Engineer: The target is an ASCH domain-containing protein from Lactobacillales.

Target sequence: MQNSQAPETCEAWAFGDSKEMADELSGLVLEGLKTATSSAFEVYQVENEPIPTEGSYSIILDGNQEAVGIIQIQKVTTCAFNQVTEELAIAEGEGDRTLEYWRRVHEEFFRRHLATYGLSFNEEMLIVCEQFELVYAA

Starting minibinder sequence: GLRELIRIMLEAAADPERFRELAERADELARELRRAPRAYPKSQPILLALAAAAKRNLKRPGGSMSLLRFIAEAMQHILDQQ

Structure prediction before any mutation:
Amino acid sequence: MQNSQAPETCEAWAFGDSKEMADELSGLVLEGLKTATSSAFEVYQVENEPIPTEGSYSIILDGNQEAVGIIQIQKVTTCAFNQVTEELAIAEGEGDRTLEYWRRVHEEFFRRHLATYGLSFNEEMLIVCEQFELVYAA
Amino acid sequence: GLRELIRIMLEAAADPERFRELAERADELARELRRAPRAYPKSQPILLALAAAAKRNLKRPGGSMSLLRFIAEAMQHILDQQ
Repeated sequence: MQNSQAPETCEAWAFGDSKEMADELSGLVLEGLKTATSSAFEVYQVENEPIPTEGSYSIILDGNQEAVGIIQIQKVTTCAFNQVTEELAIAEGEGDRTLEYWRRVHEEFFRRHLATYGLSFNEEMLIVCEQFELVYAA
Repeated sequence: GLRELIRIMLEAAADPERFRELAERADELARELRRAPRAYPKSQPILLALAAAAKRNLKRPGGSMSLLRFIAEAMQHILDQQ
């Protein structure tokens, strides 16, 4: 679950849209439970930002904007929301790691996030799926 | 060399009065990395990315000393793994 502020080669950013979400999701990355994140493709278009490139690095912030780790993007794919697989849900590491849980919480997140751009959620919307590796932890 | 530059960045990151010195050292670090690309073949991409991140953070009003310290510590660790 990623805010679509498309960074340069190494930007610092936090997951989600709240302090609680940033703490939870960065914690999952540090525990090795979260190795993927998803974002709305349409937001990249509206902001005129490129989607992330394989090999680029990001500094992950917690809910207090403190840096806790560095990740490297290993693979970037784009698919429709309703085509997201159970494998991706497991890699995102949230909740019980089921596809049902993933779909519910990501629909809720995308509805909120897209609304800030005047956009709407739909099950056919394109998702940018990034698989990554933790390469440094504080 | 590189290790000395990183050590200086860590020292400067602990001292708010040395903020401008950090910017100069981040630029110097990037230049040193580009001069000797074969010296750190596995680490150079991440070290360059981190140097750029440090420089960008130093240019921002109210730049984060904790982020700069994190970056310098990461660079030191990565270099120690060479």

Analyst: All structures and outcomes here are a model's predictions, untested by experiment.

Engineer: The first step puts I71A and A74K into the binder's helix 4. What happens?

Analyst: By the model, the design is much less likely to bind. I71 originally rests on target I59 and A74 on target Y136, but the variant has no reliable placement. Losing a hydrophobic side chain or adding a long, charged one could each be responsible.

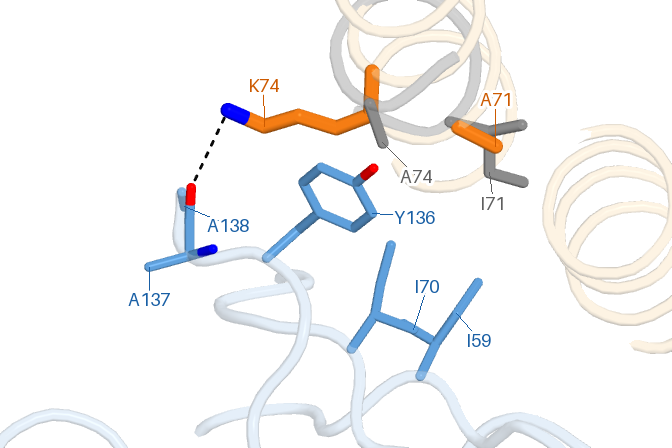
A74K and I71A near target I59, I70 and Y136, with old side chains gray, new ones orange and target residues blue. The close-ups each come from a single predicted structure, whose polar contacts are dashed; the text counts only contacts that most of the models share.

Engineer: What about P45A with F70A in the starting design?

Analyst: Predicted binding becomes far less likely. P45 only grazes target Y57, whereas the F70 ring lies against target I59, A67, V68, G69, I70, Y136 and A138. With both swaps, the model cannot settle on a pose. The missing ring is the likelier cause, though this step doesn't isolate it.

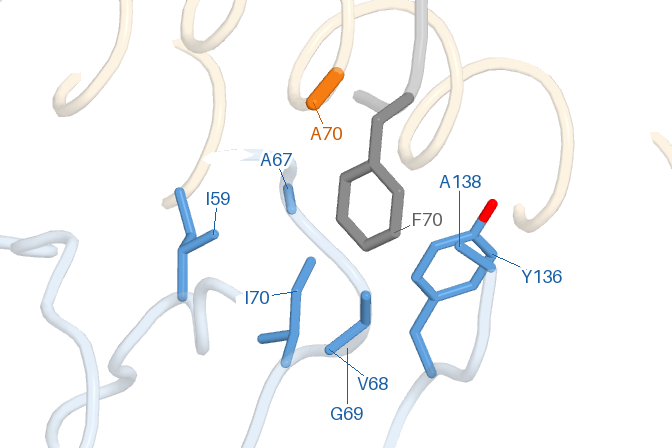
F70A beside target I59, A67 to I70, Y136 and A138.

Engineer: And I46L in helix 3, together with A74I?

Analyst: The model finds this more likely to bind, so it becomes the best design so far. Position 46 keeps target Y57, position 74 keeps target Y136, and both now reach target I70. Binder A49 gains target Y57, while binder L50 loses target I70. The hydrophobic surfaces may fit better, but neither swap can take the credit yet.

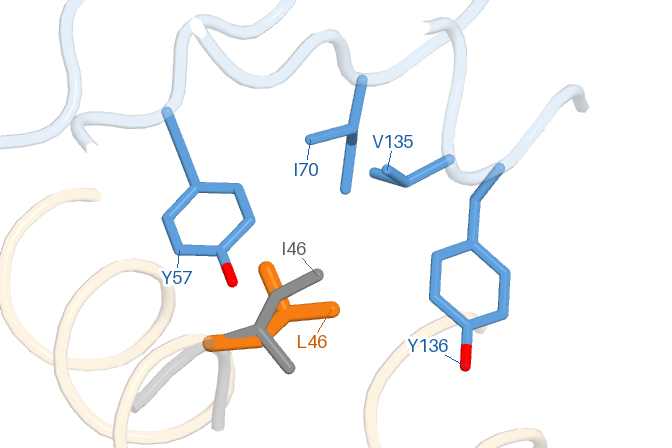
I46L with target Y57, I70, V135 and Y136.

Engineer: Carrying both forward, what does F70A do alone?

Analyst: It leaves the design much less likely to bind in the prediction. Alanine makes no lasting contact, and the binder shifts: its S66 loses a hydrogen bond to target E66, its L67 leaves target I59, and its L50 moves onto target I59 and I70. The ring appears to anchor the binder on this nonpolar patch.

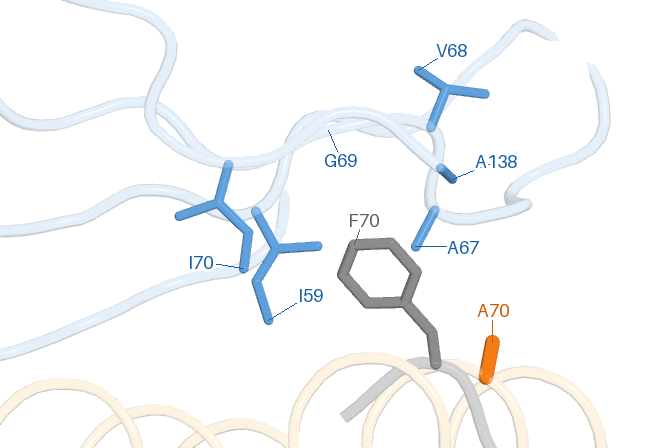
F70A with target I59, A67 to I70 and A138.

Engineer: How do A49L and I78M fare on the best design so far?

Analyst: The modelled chance of binding drops sharply. A49 sits against target C10 and Y57, I78 has no regular partner, and the variant cannot be placed with confidence. Leucine may be too large for the space at 49, though I78M could contribute.

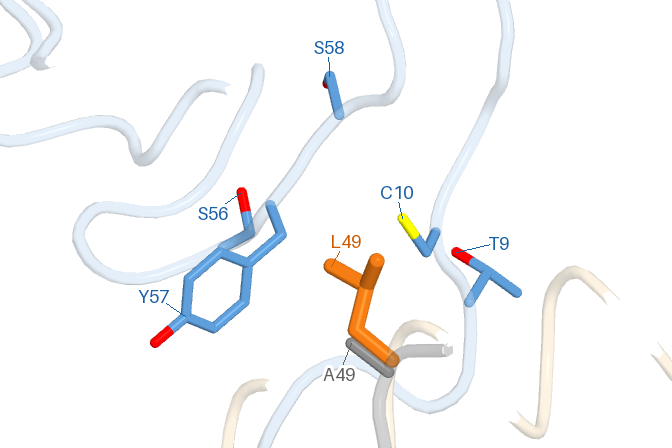
A49L, laid onto the earlier design's pose, near target T9, C10 and Y57.

Engineer: What about M75F in helix 4?

Analyst: That design is far less likely to bind, by the model. Neither side chain holds a contact with the target, yet binder A49 loses target Y57 and binder L50 regains target I70. The ring might alter how the binder's helices fit together, but direct contacts don't explain the result.

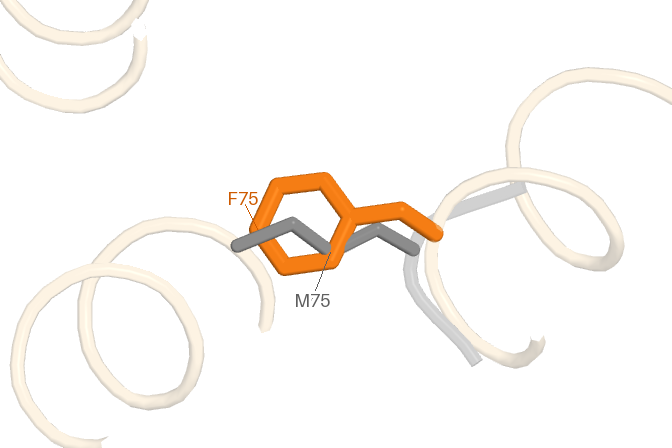
M75F, with no target residue close enough to draw.

Engineer: And its neighbor, Q76L?

Analyst: The model rates it about as likely to bind as before. Neither glutamine nor leucine steadily engages the target, so the added hydrophobic surface seems to have no partner. The swap is not kept.

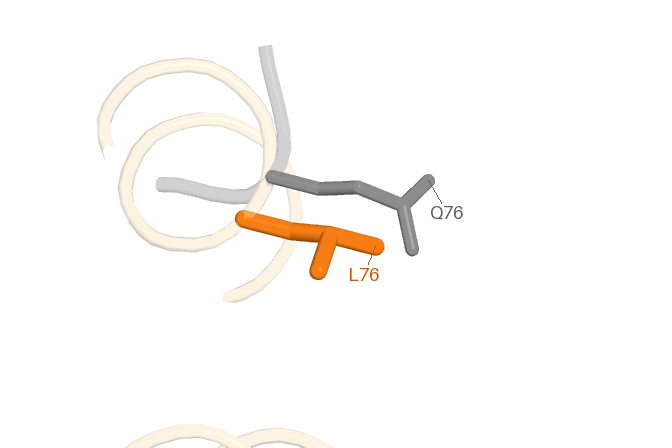
Q76L, with no target residue within drawing range.

Engineer: What does I78Y do, further along that helix?

Analyst: Binding is predicted to be much less likely. Tyrosine forms a hydrogen bond to the backbone of target V135, where isoleucine had no stable contact, but binder A49 comes off target Y57. Accommodating the ring may cost more than the new bond returns.

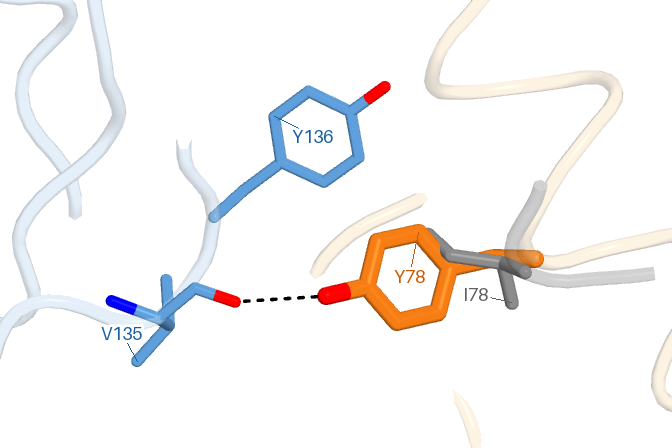
I78Y beside target V135 and Y136.

Engineer: Suppose the binder takes A52E and H77K.

Analyst: It is then far less likely to bind, according to the model. A52 touches target T9, and glutamate gives up that contact. Lysine at 77 still lies against target Y136, as histidine did. Again binder A49 loses target Y57 and binder L50 gains target I70. Either new charge could be unwelcome.

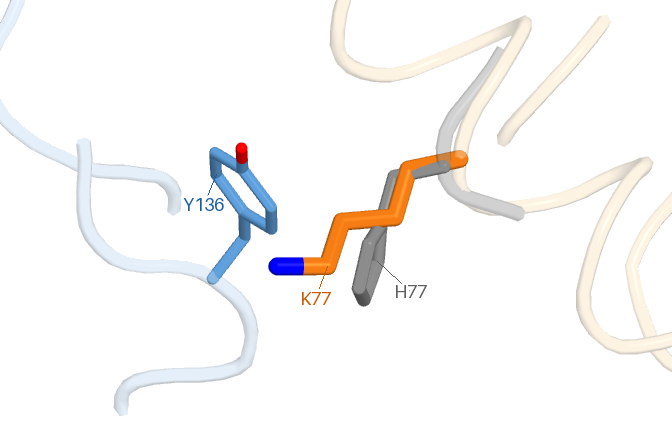
H77K beside target Y136.

Engineer: What about I74A, which restores the binder's original residue?

Analyst: The model makes this more likely to bind, and it becomes the best design so far. Alanine keeps target Y136 and gives up target I70, which binder L50 picks up. A small side chain may let the helices seat better. Only I46L now differs from the start, so the earlier gain belongs to that swap.

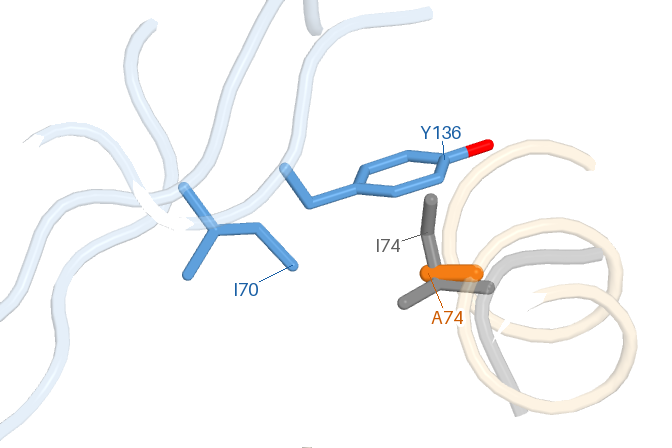
I74A with target I70 and Y136.

Engineer: From that design, what does P45Y do in helix 3?

Analyst: The predicted likelihood of binding falls steeply. Proline just brushes target Y57, while tyrosine leans on target P7. Proline restricts the backbone and may help shape this part of the helix, but the contacts alone give no clear reason.

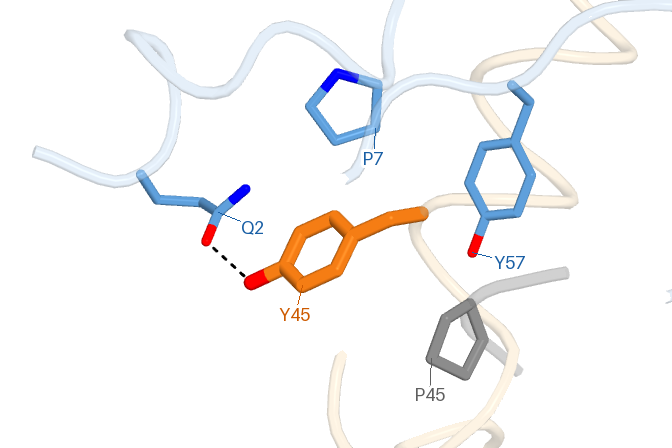
P45Y with target Q2, P7 and Y57.

Engineer: And R56Q, in the same helix?

Analyst: Much less likely to bind, by the model. R56 forms salt bridges with target E8 and E11, lies against E11, and hydrogen bonds to the backbone of target C10. Glutamine, shorter and neutral, only skims C10 and E11. This acidic loop appears to need arginine's reach and charge.

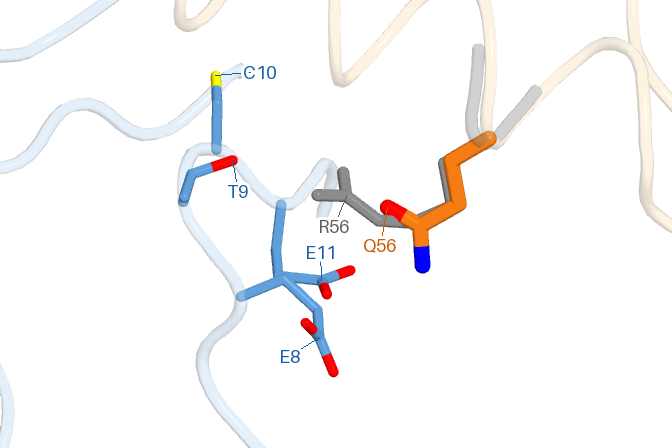
R56Q beside target E8, T9, C10 and E11.

Engineer: How about R56K combined with F70I?

Analyst: The model judges that pair far less likely to bind. Lysine keeps the salt bridge to target E11 but loses target E8 and the backbone hydrogen bond. Isoleucine retains only target A67 and A138 from the ring's broad footprint. Preserving charge and hydrophobicity seems insufficient, though the two effects can't be separated.

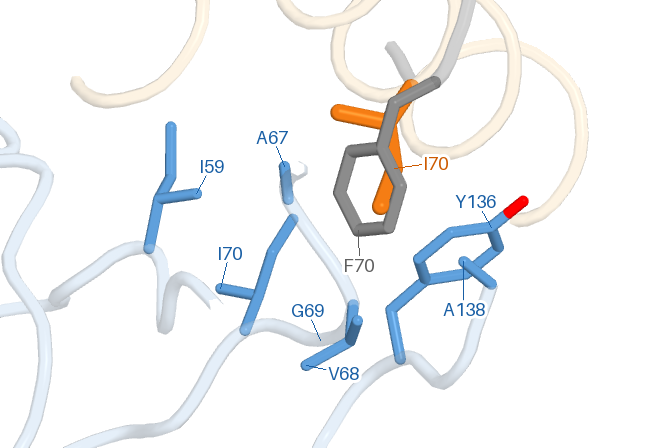
F70I with target I59, A67 to I70, Y136 and A138.

Engineer: What happens with A74E in the binder?

Analyst: Binding becomes much less likely in the model. Glutamate touches target I70 as well as Y136, while binder L50 loses target I70. Isoleucine here showed the same pattern, and glutamate probably adds the cost of holding a charge against nonpolar side chains.

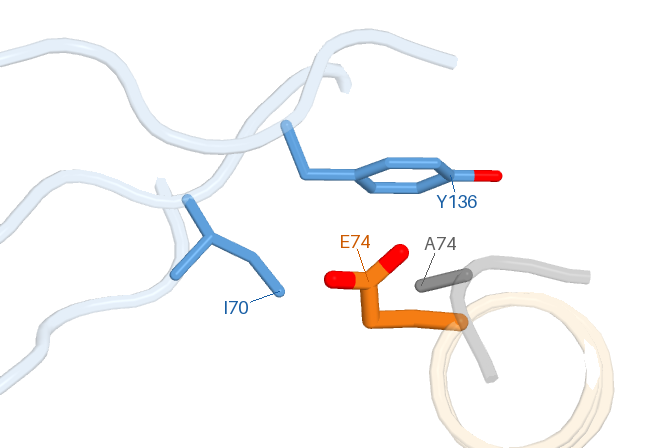
A74E next to target I70 and Y136.

Engineer: And I71S with H77F?

Analyst: Together they make the design far less likely to bind, the model predicts. Serine hardly reaches target I59, which isoleucine covered, while phenylalanine keeps histidine's contact with target Y136. Binder L50 gains target I59, binder A49 loses target Y57, and binder R56 stops resting against target E11. Weaker packing at 71 is a plausible cause, but H77F may share the blame.

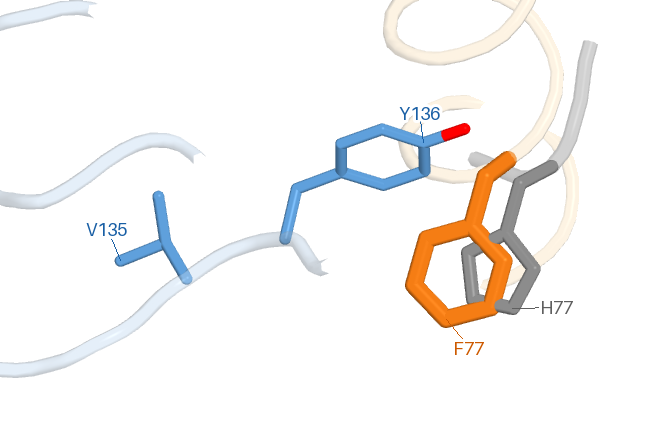
H77F with target V135 and Y136.

Engineer: What comes of L46I plus E73K?

Analyst: The computed chance of binding is much lower. Position 46 still meets target Y57, and 73 still only grazes target Y136. Binder R34 gains a salt bridge with target E8, while binder A49 loses target C10. Undoing the helpful leucine probably matters, and the charge reversal may too.

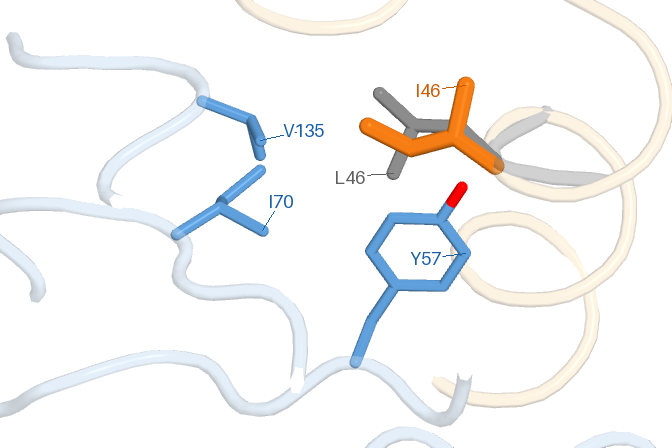
L46I with target Y57, I70 and V135.

Engineer: How does A74W fare?

Analyst: By the model, it is far less likely to bind. Tryptophan extends beyond alanine's partner, target Y136, to target Y57, I70 and V135. However, binder A49 loses target C10 and Y57, and binder L50 trades target I70 for C10. The bulky ring seems to gain its contacts at the expense of helix 3.

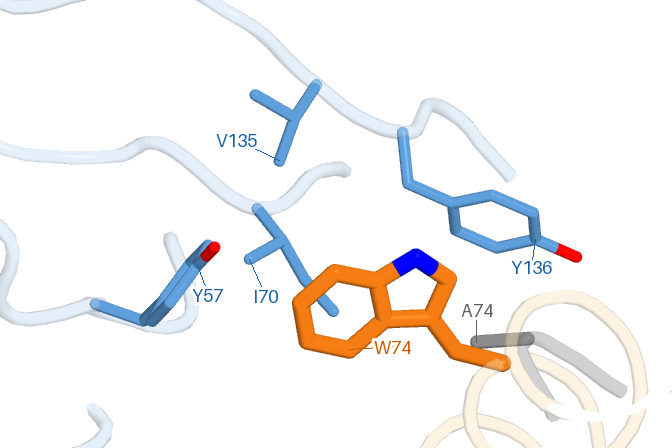
A74W among target Y57, I70, V135 and Y136.

Engineer: What about L67Y and A74P, both in helix 4?

Analyst: The prediction makes binding much less likely. The original residues meet target I59 and Y136 respectively, and no dependable pose emerges after the swaps. Proline lacks the backbone hydrogen bond donor a helix needs, and tyrosine may crowd target I59, so either could be responsible.

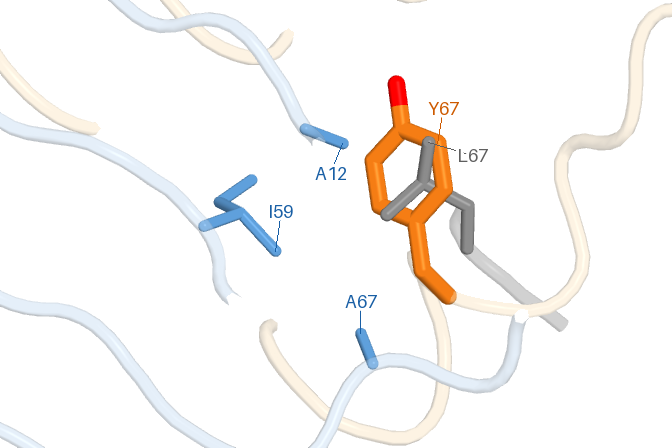
L67Y, laid onto the earlier design's pose, near target A12, I59 and A67.

Engineer: And L67I with E73K?

Analyst: This variant is far less likely to bind, by the model. Position 67 moves from target I59 to target L61, binder A49 loses target Y57, and position 73 stays at the fringe of target Y136. Isoleucine's different branching may fit poorly, but E73K is never tested alone, so the cause stays open.

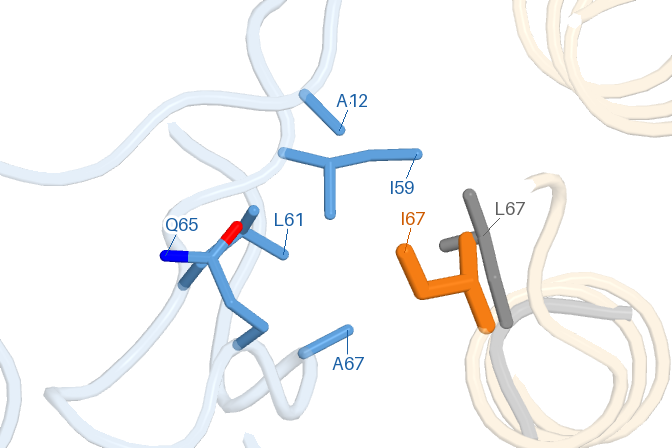
L67I with target A12, I59, L61, Q65 and A67.

Engineer: Which design is best overall?

Analyst: The one carrying I46L alone, which the model finds far more likely to bind than the start.

Final sequence: GLRELIRIMLEAAADPERFRELAERADELARELRRAPRAYPKSQPLLLALAAAAKRNLKRPGGSMSLLRFIAEAMQHILDQQ

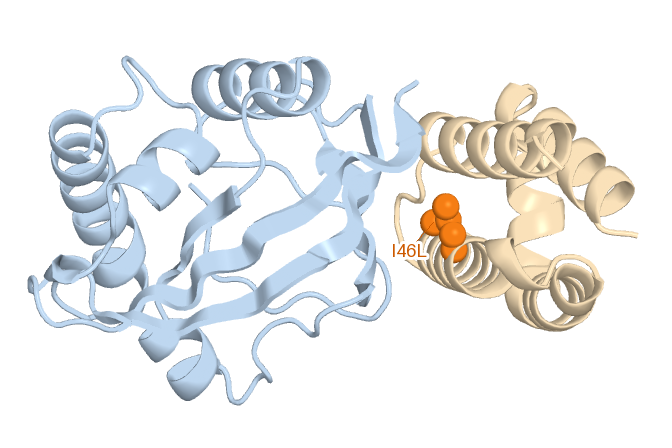
The final complex, with the target pale blue, the binder pale orange and the I46L side chain as orange spheres.

Engineer: So what does this target want from a binder?

Analyst: The predictions favor a closely fitted hydrophobic face on helices 3 and 4, covering the target's strand residues Y57, I59, I70 and Y136. Binder F70 supplies the central aromatic ring, with its neighbors L67 and I71 on target I59. Leucine is preferred to isoleucine at binder 46, against target Y57, and binder L50 covers target I70. Alanine suits binder 74, beside target Y136, and probably binder 49, beside target C10 and Y57.

Around that face, the model favors arginine at binder 56 for target E8, E11 and the C10 backbone. The best design also keeps binder S66 hydrogen bonded to target E66 and binder H77 against target Y136.

The predictions argue against shrinking binder F70, neutralizing R56, adding bulk or charge at 74, or introducing aromatic rings at 45, 75 or 78. A new contact appears to be worth little when it disturbs the packing already in place.